Interviewer: The starting design is a nanobody against the ribosome maturation factor RimP from Actinomycetota.

The target sequence is MSLSEKITELVQPAVESAGFFLEDVHVLSPGSHRIITCIVDGQTPLNLDQVTSVSRNISELLDTADFMGETAFTLEVTSPGVDRPLTLPRHWQKNVKRLVKVVNLDGSVVSGRILAVEESHVILIEDIKGKSKEHTVAFADVKRATVEIEFNRKGDL

The nanobody sequence is DVQLVESGGGLVNPGGSLRLSCAASGRTVSNLDTGWFRQAPGKEREFVVAIYWDGSTKDAVSLEGRFTISRDNAKNTVYLQINSLRPEDTAVYYCASRPPVRVSGNTVPDFFRYWGQGTLVTVSS

Modelled complex:
Amino acid sequence: MSLSEKITELVQPAVESAGFFLEDVHVLSPGSHRIITCIVDGQTPLNLDQVTSVSRNISELLDTADFMGETAFTLEVTSPGVDRPLTLPRHWQKNVKRLVKVVNLDGSVVSGRILAVEESHVILIEDIKGKSKEHTVAFADVKRATVEIEFNRKGDL
Amino acid sequence: DVQLVESGGGLVNPGGSLRLSCAASGRTVSNLDTGWFRQAPGKEREFVVAIYWDGSTKDAVSLEGRFTISRDNAKNTVYLQINSLRPEDTAVYYCASRPPVRVSGNTVPDFFRYWGQGTLVTVSS
């Protein structure tokens, strides 16, 4: 089992108990020092106090873990940025009301605002010259989906 | 498994200087983030200065650069140099350390895992 897998097994229960998701664990070893990056997310964006509280718990767990050995490391705890692809249903749910661009496996492109997220598909609303068009996009058909940058939007939160 | 022992506190005159030492055992100070905190009577503990594993430092802006942190890896010791001492610098000074951690880029969290017992600095009025 890799070091990143061991760290994930140790840390994931504590992150989930705090009400968040452990999105990824990276281990890099530039020179003789490890950099361990834990990416943590939630149903809503984490604030700094929440990320800091989770980082305290992760730091304590790693400090006492025998499998870490004696190699020096730096822990980094972050939340994902908006340009990360939507690959899980909860990623889509977090971005309801946001404008997204979807590239399908067949090469077609759909843009629209996330209206609803269902078990196997998402419903997007595309506004073309004041007219709304609804798209049903099955998750199985998606190659890549990303949130688009919008200006002058109000009331989303 | 990390123990920190502060020394060098005492009574000093206003305008004087003092160097505090923090001897570490259990781990090499070059593999830790180490900071100094202080607590004056009746006040909350406050951050003074830190040195990170990579040698970079951060100080509390309100202290106007009068507090300088350094370390000696051969002696496994971190130092706090206090210059231009004022009566308001009277406090118990604590050394603290942790495994290196960063939060959301350059944010330095204020949680530390290992703490010394503290050393008293008194500046006569």
């Amino acid at each position: 089992m890799s070091l990143s897998e061991k760290i994930t097994e140790l840390v994931q229960p504590a992150v989930e108990s705090a009400g968040f998701f452990l999105e990824d664990v990276h281990v890099l070893s530039p020179g003789s020092h490890r950099i361990i990056t834990c990416i943590v997310d939630g149903q809503t964006p984490l604030n700094l106090d929440q990320v800091t509280s989770v980082s305290r718990n992760i730091s304590e767990l790693l400090d006492t873990a025998d499998f870490m050995g004696e190699t020096a490391f730096t822990l980094e705890v972050t939340s994902p940025g908006v340009d990360r692809p939507l690959t899980l249903p909860r990623h889509w749910q977090k971005n309801v009301k946001r404008l997204v661009k979807v590239v399908n496996l067949d090469g077609s492109v759909v843009s629209g605002r996330i209206l609803a997220v269902e078990e196997s598909h998402v419903i997007l609303i595309e506004d073309i010259k004041g007219k709304s068009k609804e798209h049903t996009v099955a998750f199985a058909d998606v190659k890549r989906a990303t949130v688009e940058i919008e200006f002058n939007r109000k009331g989303d939160l | 498994d990390v123990q920190l022992v502060e020394s060098g506190g005492g009574l000093v005159n206003p305008g004087g200087s003092l160097r505090l030492s923090c001897a570490a055992s259990g781990r090499t100070v070059s593999n830790l983030d180490t900071g100094w905190f202080r607590q004056a009577p009746g006040k909350e503990r406050e951050f003074v200065v830190a040195i990170y594993w990579d040698g970079s430092t951060k100080d509390a802006v309100s202290l106007e650069g009068r507090f300088t942190i350094s370390r000696d890896n051969a002696k496994n010791t971190v130092y706090l140099q206090i210059n231009s001492l004022r009566p308001e610098d009277t406090a118990v000074y604590y050394c603290a350390s942790r495994p290196p951690v960063r939060v959301s880029g350059n944010t330095v969290p204020d949680f530390f895992r290992y703490w010394g017992q503290g050393t008293l600095v008194t500046v006569s009025s």

How does it sit?

Designer: Mostly through CDR3. With each chain numbered sequentially, rather than by an antibody scheme, binder P100, R102 and S104 form backbone hydrogen bonds with L75 and V77 on a target strand. Binder V101 rests against target L75, while V103 and F111 cover the adjacent helix. On that helix, target D63 forms salt bridges with binder R27 and R113 and a hydrogen bond with Y114. Binder N31 and W53 reach the target loops at A72 and H33.

Every structure here is a computational estimate, as is every gain, loss or lack of effect; none is measured.

Interviewer: What does Y114R, in CDR3, do?

Designer: The modelled interface improves, and this mutant becomes the running best. Tyrosine's hydrogen bond to target D63 gives way to a salt bridge, so a positive charge probably suits this acidic spot. Elsewhere, binder R113 gains contact with target S59, and binder W53 loses a hydrogen bond to target T74.

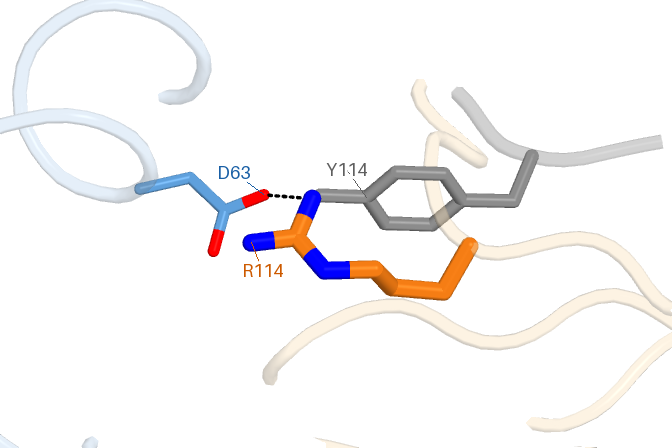
Y114R beside target D63, with the old side chain gray, the new one orange and the target blue. Only one of the repeated predictions is pictured each time, with dashes for its possible hydrogen bonds; the text goes by what most predictions agree on, which may be fewer bonds.

Interviewer: And V101I, in the same loop?

Designer: It scores below the running best, so valine stays. Both side chains lie against target L75, and the contacts don't explain the difference. The extra carbon may fit less comfortably.

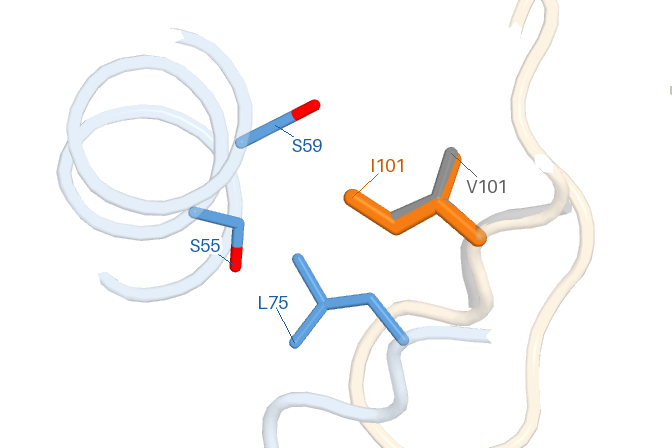
V101I with target S55, S59 and L75.

Interviewer: What about R27Y in CDR1 with F111W in CDR3?

Designer: That is a large predicted loss, with no reliable placement for the nanobody. In the running best, binder R27 no longer holds a steady contact, whereas F111 lies across target T52, S55 and R56. Tryptophan may be too bulky for that helix surface, though the two changes can't be separated.

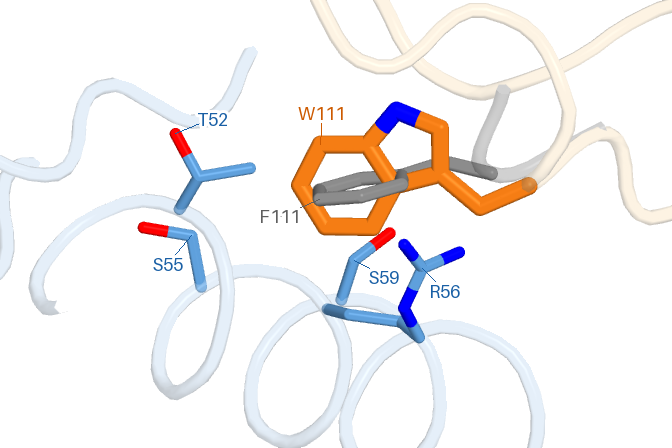
F111W overlaid on the earlier pose, with target T52, S55, R56 and S59.

Interviewer: How do D110R and F111L fare together?

Designer: They score far below the running best, and the binding position becomes uncertain. Binder D110 has a salt bridge to target R56 in the running best, and arginine would put like charges together. Leucine also gives up the flat ring against the helix. Either could be costly.

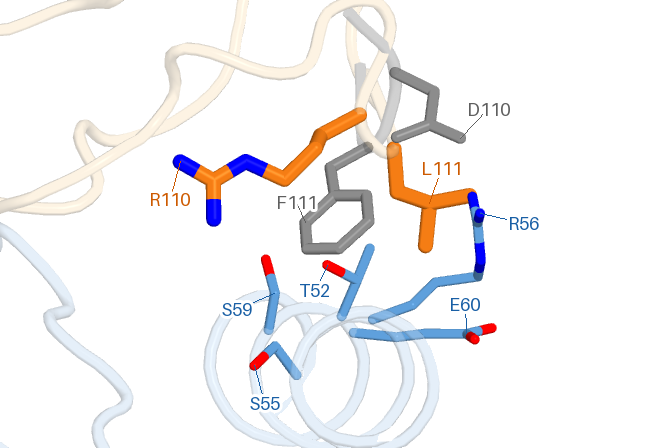
F111L and D110R on the earlier pose, near target T52, S55, R56 and E60.

Interviewer: What happens with S104P and D110G, both in CDR3?

Designer: The modelled interface deteriorates sharply, and no dependable arrangement emerges. Binder S104 pairs its backbone with target V77. Proline restricts the backbone and has no amide hydrogen to donate, so it may disturb that pairing, while glycine removes the charge facing target R56.

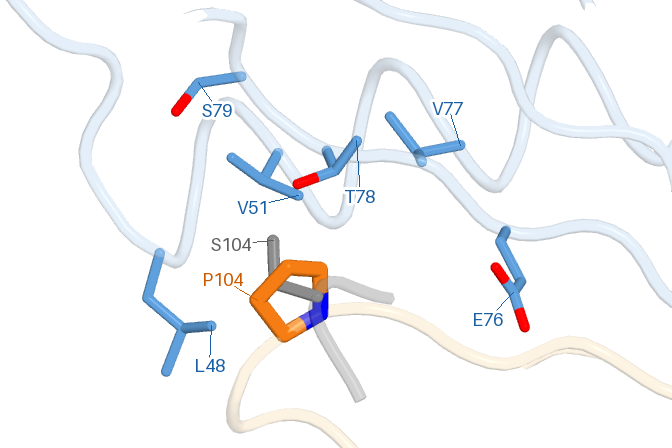
S104P with target E76, V77, T78 and S79.

Interviewer: And N31E in CDR1 with R102S in CDR3?

Designer: By the model, this mutant is much less likely to bind, and its pose is unresolved. Binder N31 normally touches target A72, and binder R102 lies against target E76 while bonding to the strand's backbone. Serine could keep those bonds but lacks arginine's reach and charge, and glutamate adds a negative charge near an acidic target. Their shares of the loss are unknown.

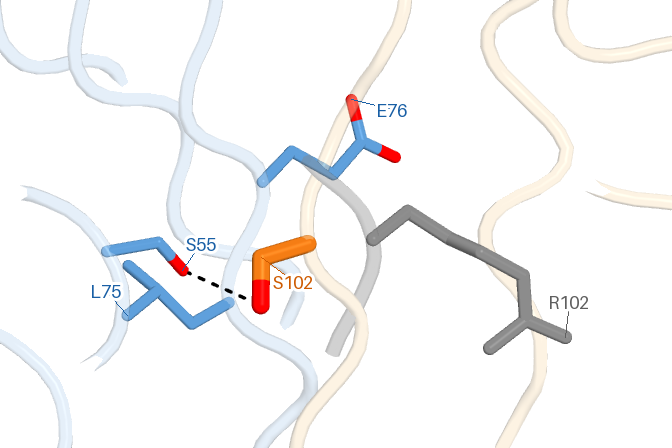
R102S with target S55, L75 and E76.

Interviewer: What does F111D do alone?

Designer: It brings a large predicted loss and leaves no trustworthy pose. The ring covering target T52, S55 and R56 becomes a short, charged group that is costly to bury. Even with positive R56 nearby, this patch appears to need nonpolar coverage.

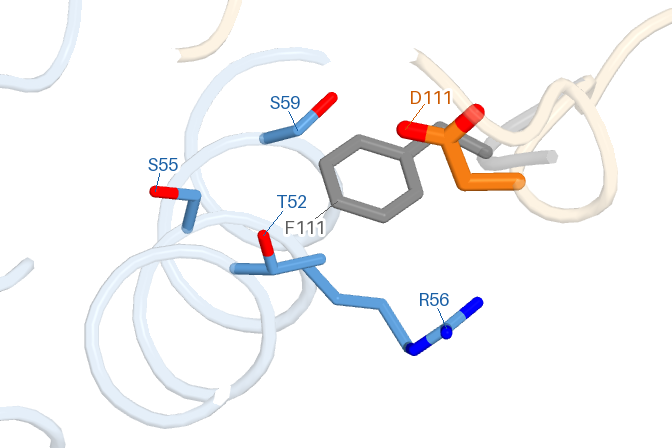
F111D superimposed on the earlier pose, with target T52, S55, R56 and S59.

Interviewer: How about R102H with D110Q?

Designer: The pair is far inferior by the score, and the model can't settle on a placement. Histidine is shorter than arginine and mostly neutral beside target E76, and glutamine can't form the salt bridge to target R56. Poorer charge matching at either site is a plausible cause.

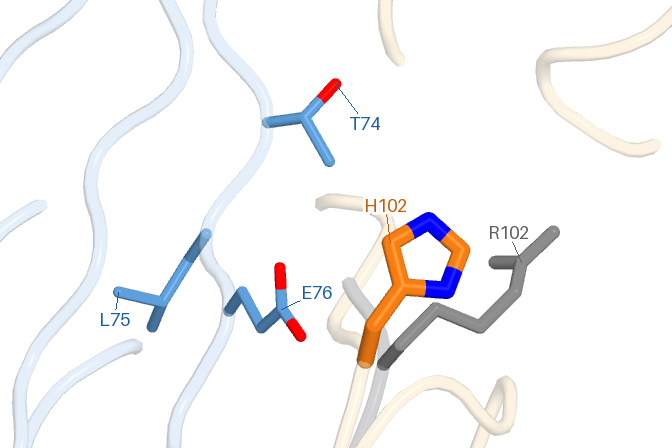
R102H with target T74, L75 and E76.

Interviewer: Suppose F111D comes with R114Y?

Designer: That scores far below the running best, again without a clear pose. It removes both the ring on the target helix and binder R114's salt bridge to target D63. Since F111D alone causes a large loss, this says little about the return to tyrosine.

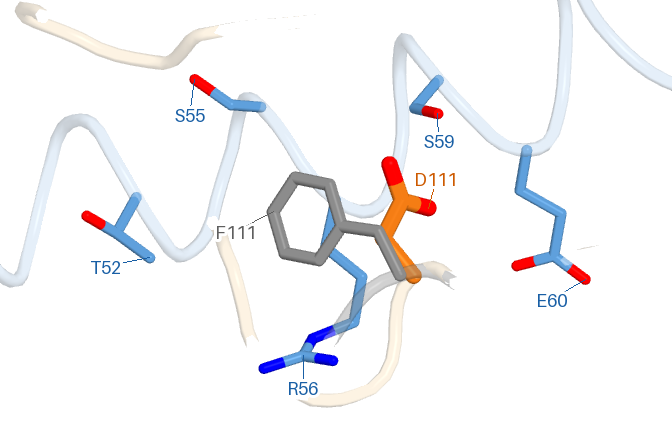
F111D placed on the earlier pose, near target T52, S55, R56 and E60.

Interviewer: What comes of P100L and V103P in CDR3?

Designer: A steep predicted loss, with the nanobody's position in doubt. Binder P100 sits against target T74 and bonds to the backbone of L75, while binder V103 contacts target V51 and T52. Removing one proline and adding another could reshape the segment that follows the target strand.

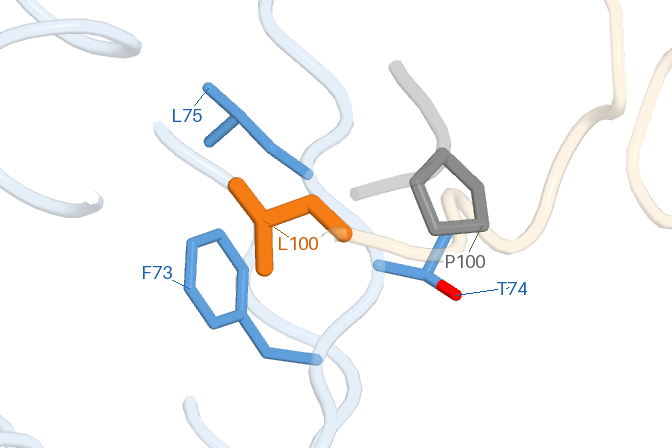
P100L on the earlier pose, with target F73, T74 and L75.

Interviewer: And P100T by itself?

Designer: The modelled interface deteriorates greatly, and no convincing pose remains. Threonine still has a backbone carbonyl to offer target L75, so the likelier explanation is the missing proline ring, which fits against target T74 and may hold the loop in shape.

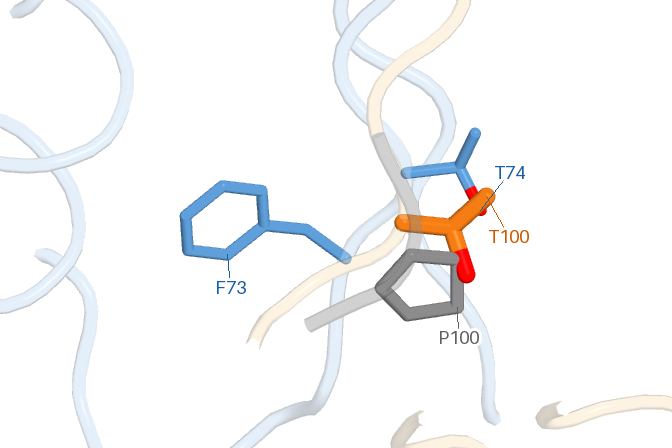
P100T beside target F73 and T74.

Interviewer: What if P100L is paired with D110N?

Designer: The mutant is far less likely to bind, by the model, and can't be placed reliably. Asparagine keeps aspartate's size but loses its charge opposite target R56, and leucine removes the ring beside target T74. This fits a need for proline without isolating it.

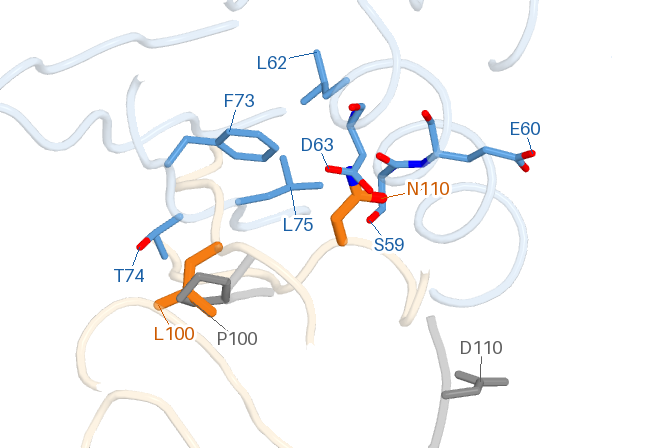
D110N and P100L overlaid on the earlier pose, with target S59, E60, T74 and L75.

Interviewer: How do P99I and V101N do, in CDR3?

Designer: They score far below the running best and yield no firm pose. Binder P99 otherwise contacts target D63 and F73. Isoleucine might alter the loop's course there, while asparagine would put a polar amide against hydrophobic target L75. Neither can be singled out.

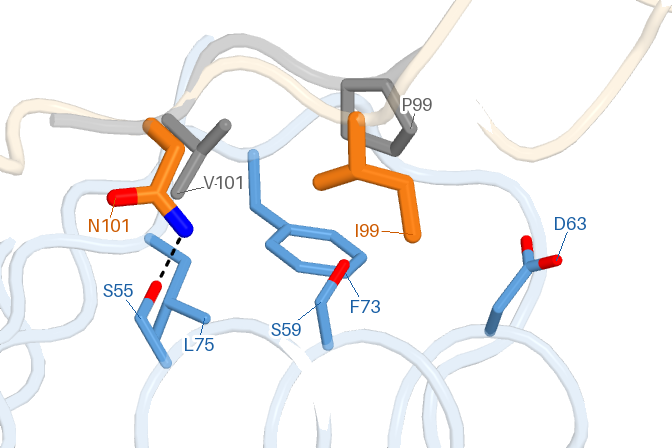
P99I and V101N with target D63, F73 and L75.

Interviewer: What about V101I together with R113K?

Designer: It is a large predicted loss, and the nanobody shifts. Binder I101 touches target S55 as well as L75. Binder R113 has a hydrogen bond to target S59, contact with E60 and a salt bridge to D63, but lysine only grazes E60 and D63. V101I alone costs less, which suggests that arginine's broad hydrogen-bonding tip matters beyond its charge.

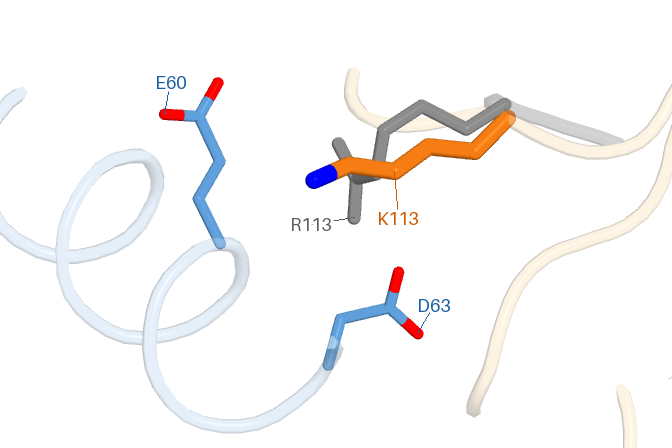
R113K near target E60 and D63, with the old binder laid onto the new pose.

Interviewer: And R27Y with V101L?

Designer: By the score, it is much inferior. Neither residue at binder position 27 holds a lasting contact. Leucine still meets target L75, but the pose moves and binder F111 loses target S55. As with isoleucine, extra bulk at 101 may be unwelcome, although R27Y could contribute.

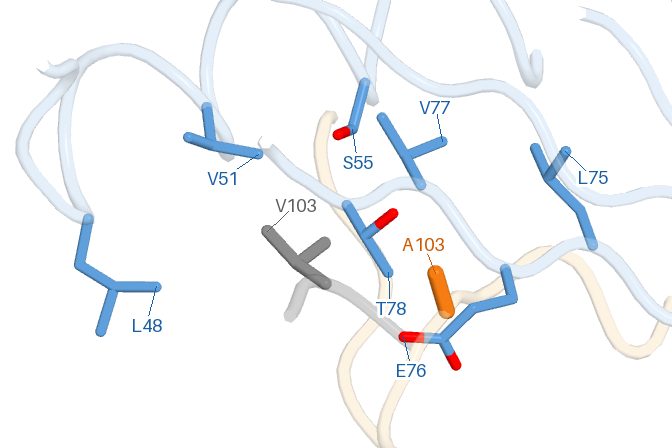
V103A on the earlier pose, with target L48, V51, L75 and V77.

Interviewer: There is also P100V with V103A, which comes just before that R27Y and V101L mutant. How does it compare?

Designer: It too scores far below the running best, but while R27Y with V101L keeps a shifted pose, this pair has no dependable one. Valine removes the proline ring at target T74, and alanine offers less surface to target V51 and T52. Either could matter, and the running best still carries only Y114R.

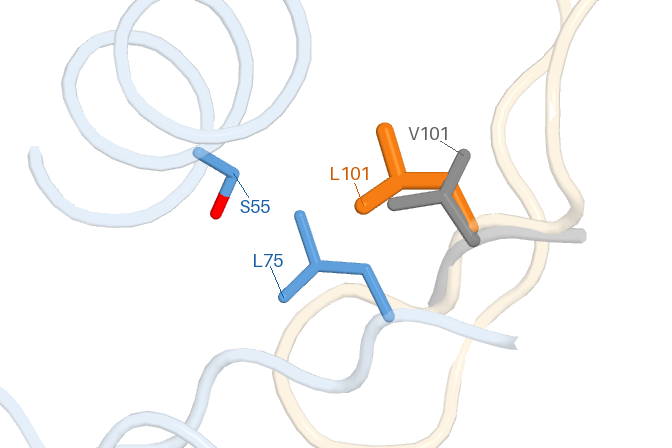
V101L with target S55 and L75.

Interviewer: What happens with W53H in CDR2 and P99M in CDR3?

Designer: There is a predicted gain, and both changes are kept. Binder W53 only brushes target T74 in the running best, whereas histidine rests against target H33. Methionine keeps proline's contact with target F73 and drops the one with D63; its flexible, nonpolar chain may suit the aromatic ring. Binder R113 also gains a hydrogen bond to the backbone of target R56. The credit belongs to the pair.

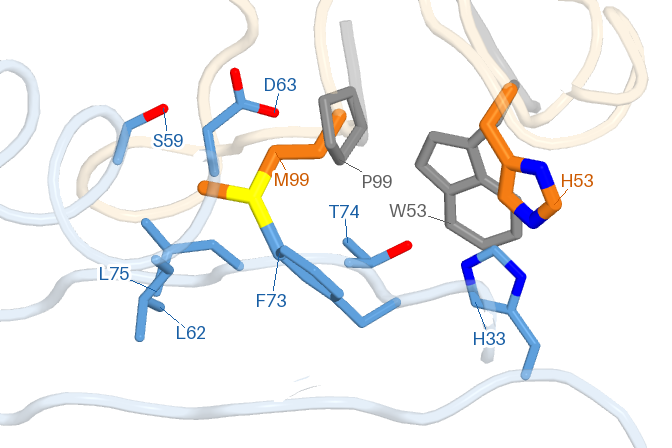
P99M and W53H with target H33, D63, F73 and T74.

Interviewer: Which design is best overall?

Designer: The one carrying W53H, P99M and Y114R, which scores far above the start and has a confidently predicted interface.

Its sequence is DVQLVESGGGLVNPGGSLRLSCAASGRTVSNLDTGWFRQAPGKEREFVVAIYHDGSTKDAVSLEGRFTISRDNAKNTVYLQINSLRPEDTAVYYCASRMPVRVSGNTVPDFFRRWGQGTLVTVSS

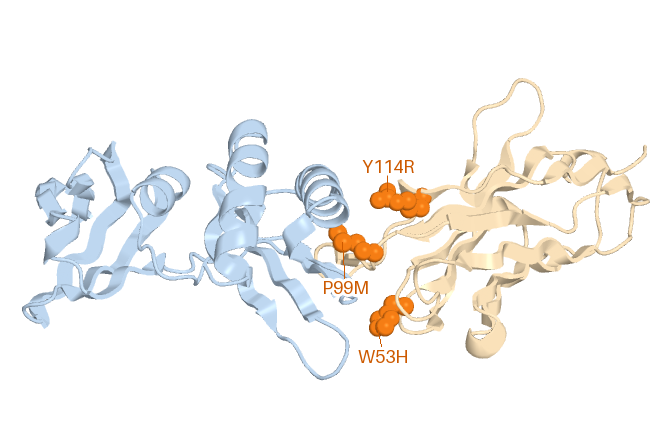
The final complex, with the target pale blue, the binder pale orange and the changed side chains as orange spheres.

Interviewer: What does this target want from a binder?

Designer: The predictions favor a CDR3 that pairs its backbone with target L75 and V77 through binder P100, R102 and S104. Single changes support proline at 100, compact valine at 101 and phenylalanine over aspartate at 111. Arginine is favored over tyrosine at 114, although its salt bridge to target D63 is not among the final contacts.

With less certainty, they favor binder R113 along the helix, acidic D110 opposite target R56, nonpolar V103 against target V51 and T52, and binder H53 and M99 together against target H33 and F73. They argue against enlarging 101, replacing P100 or putting an acid at 111, and paired changes suggest avoiding new prolines at 103 or 104 and the loss of charge at 102 or 110.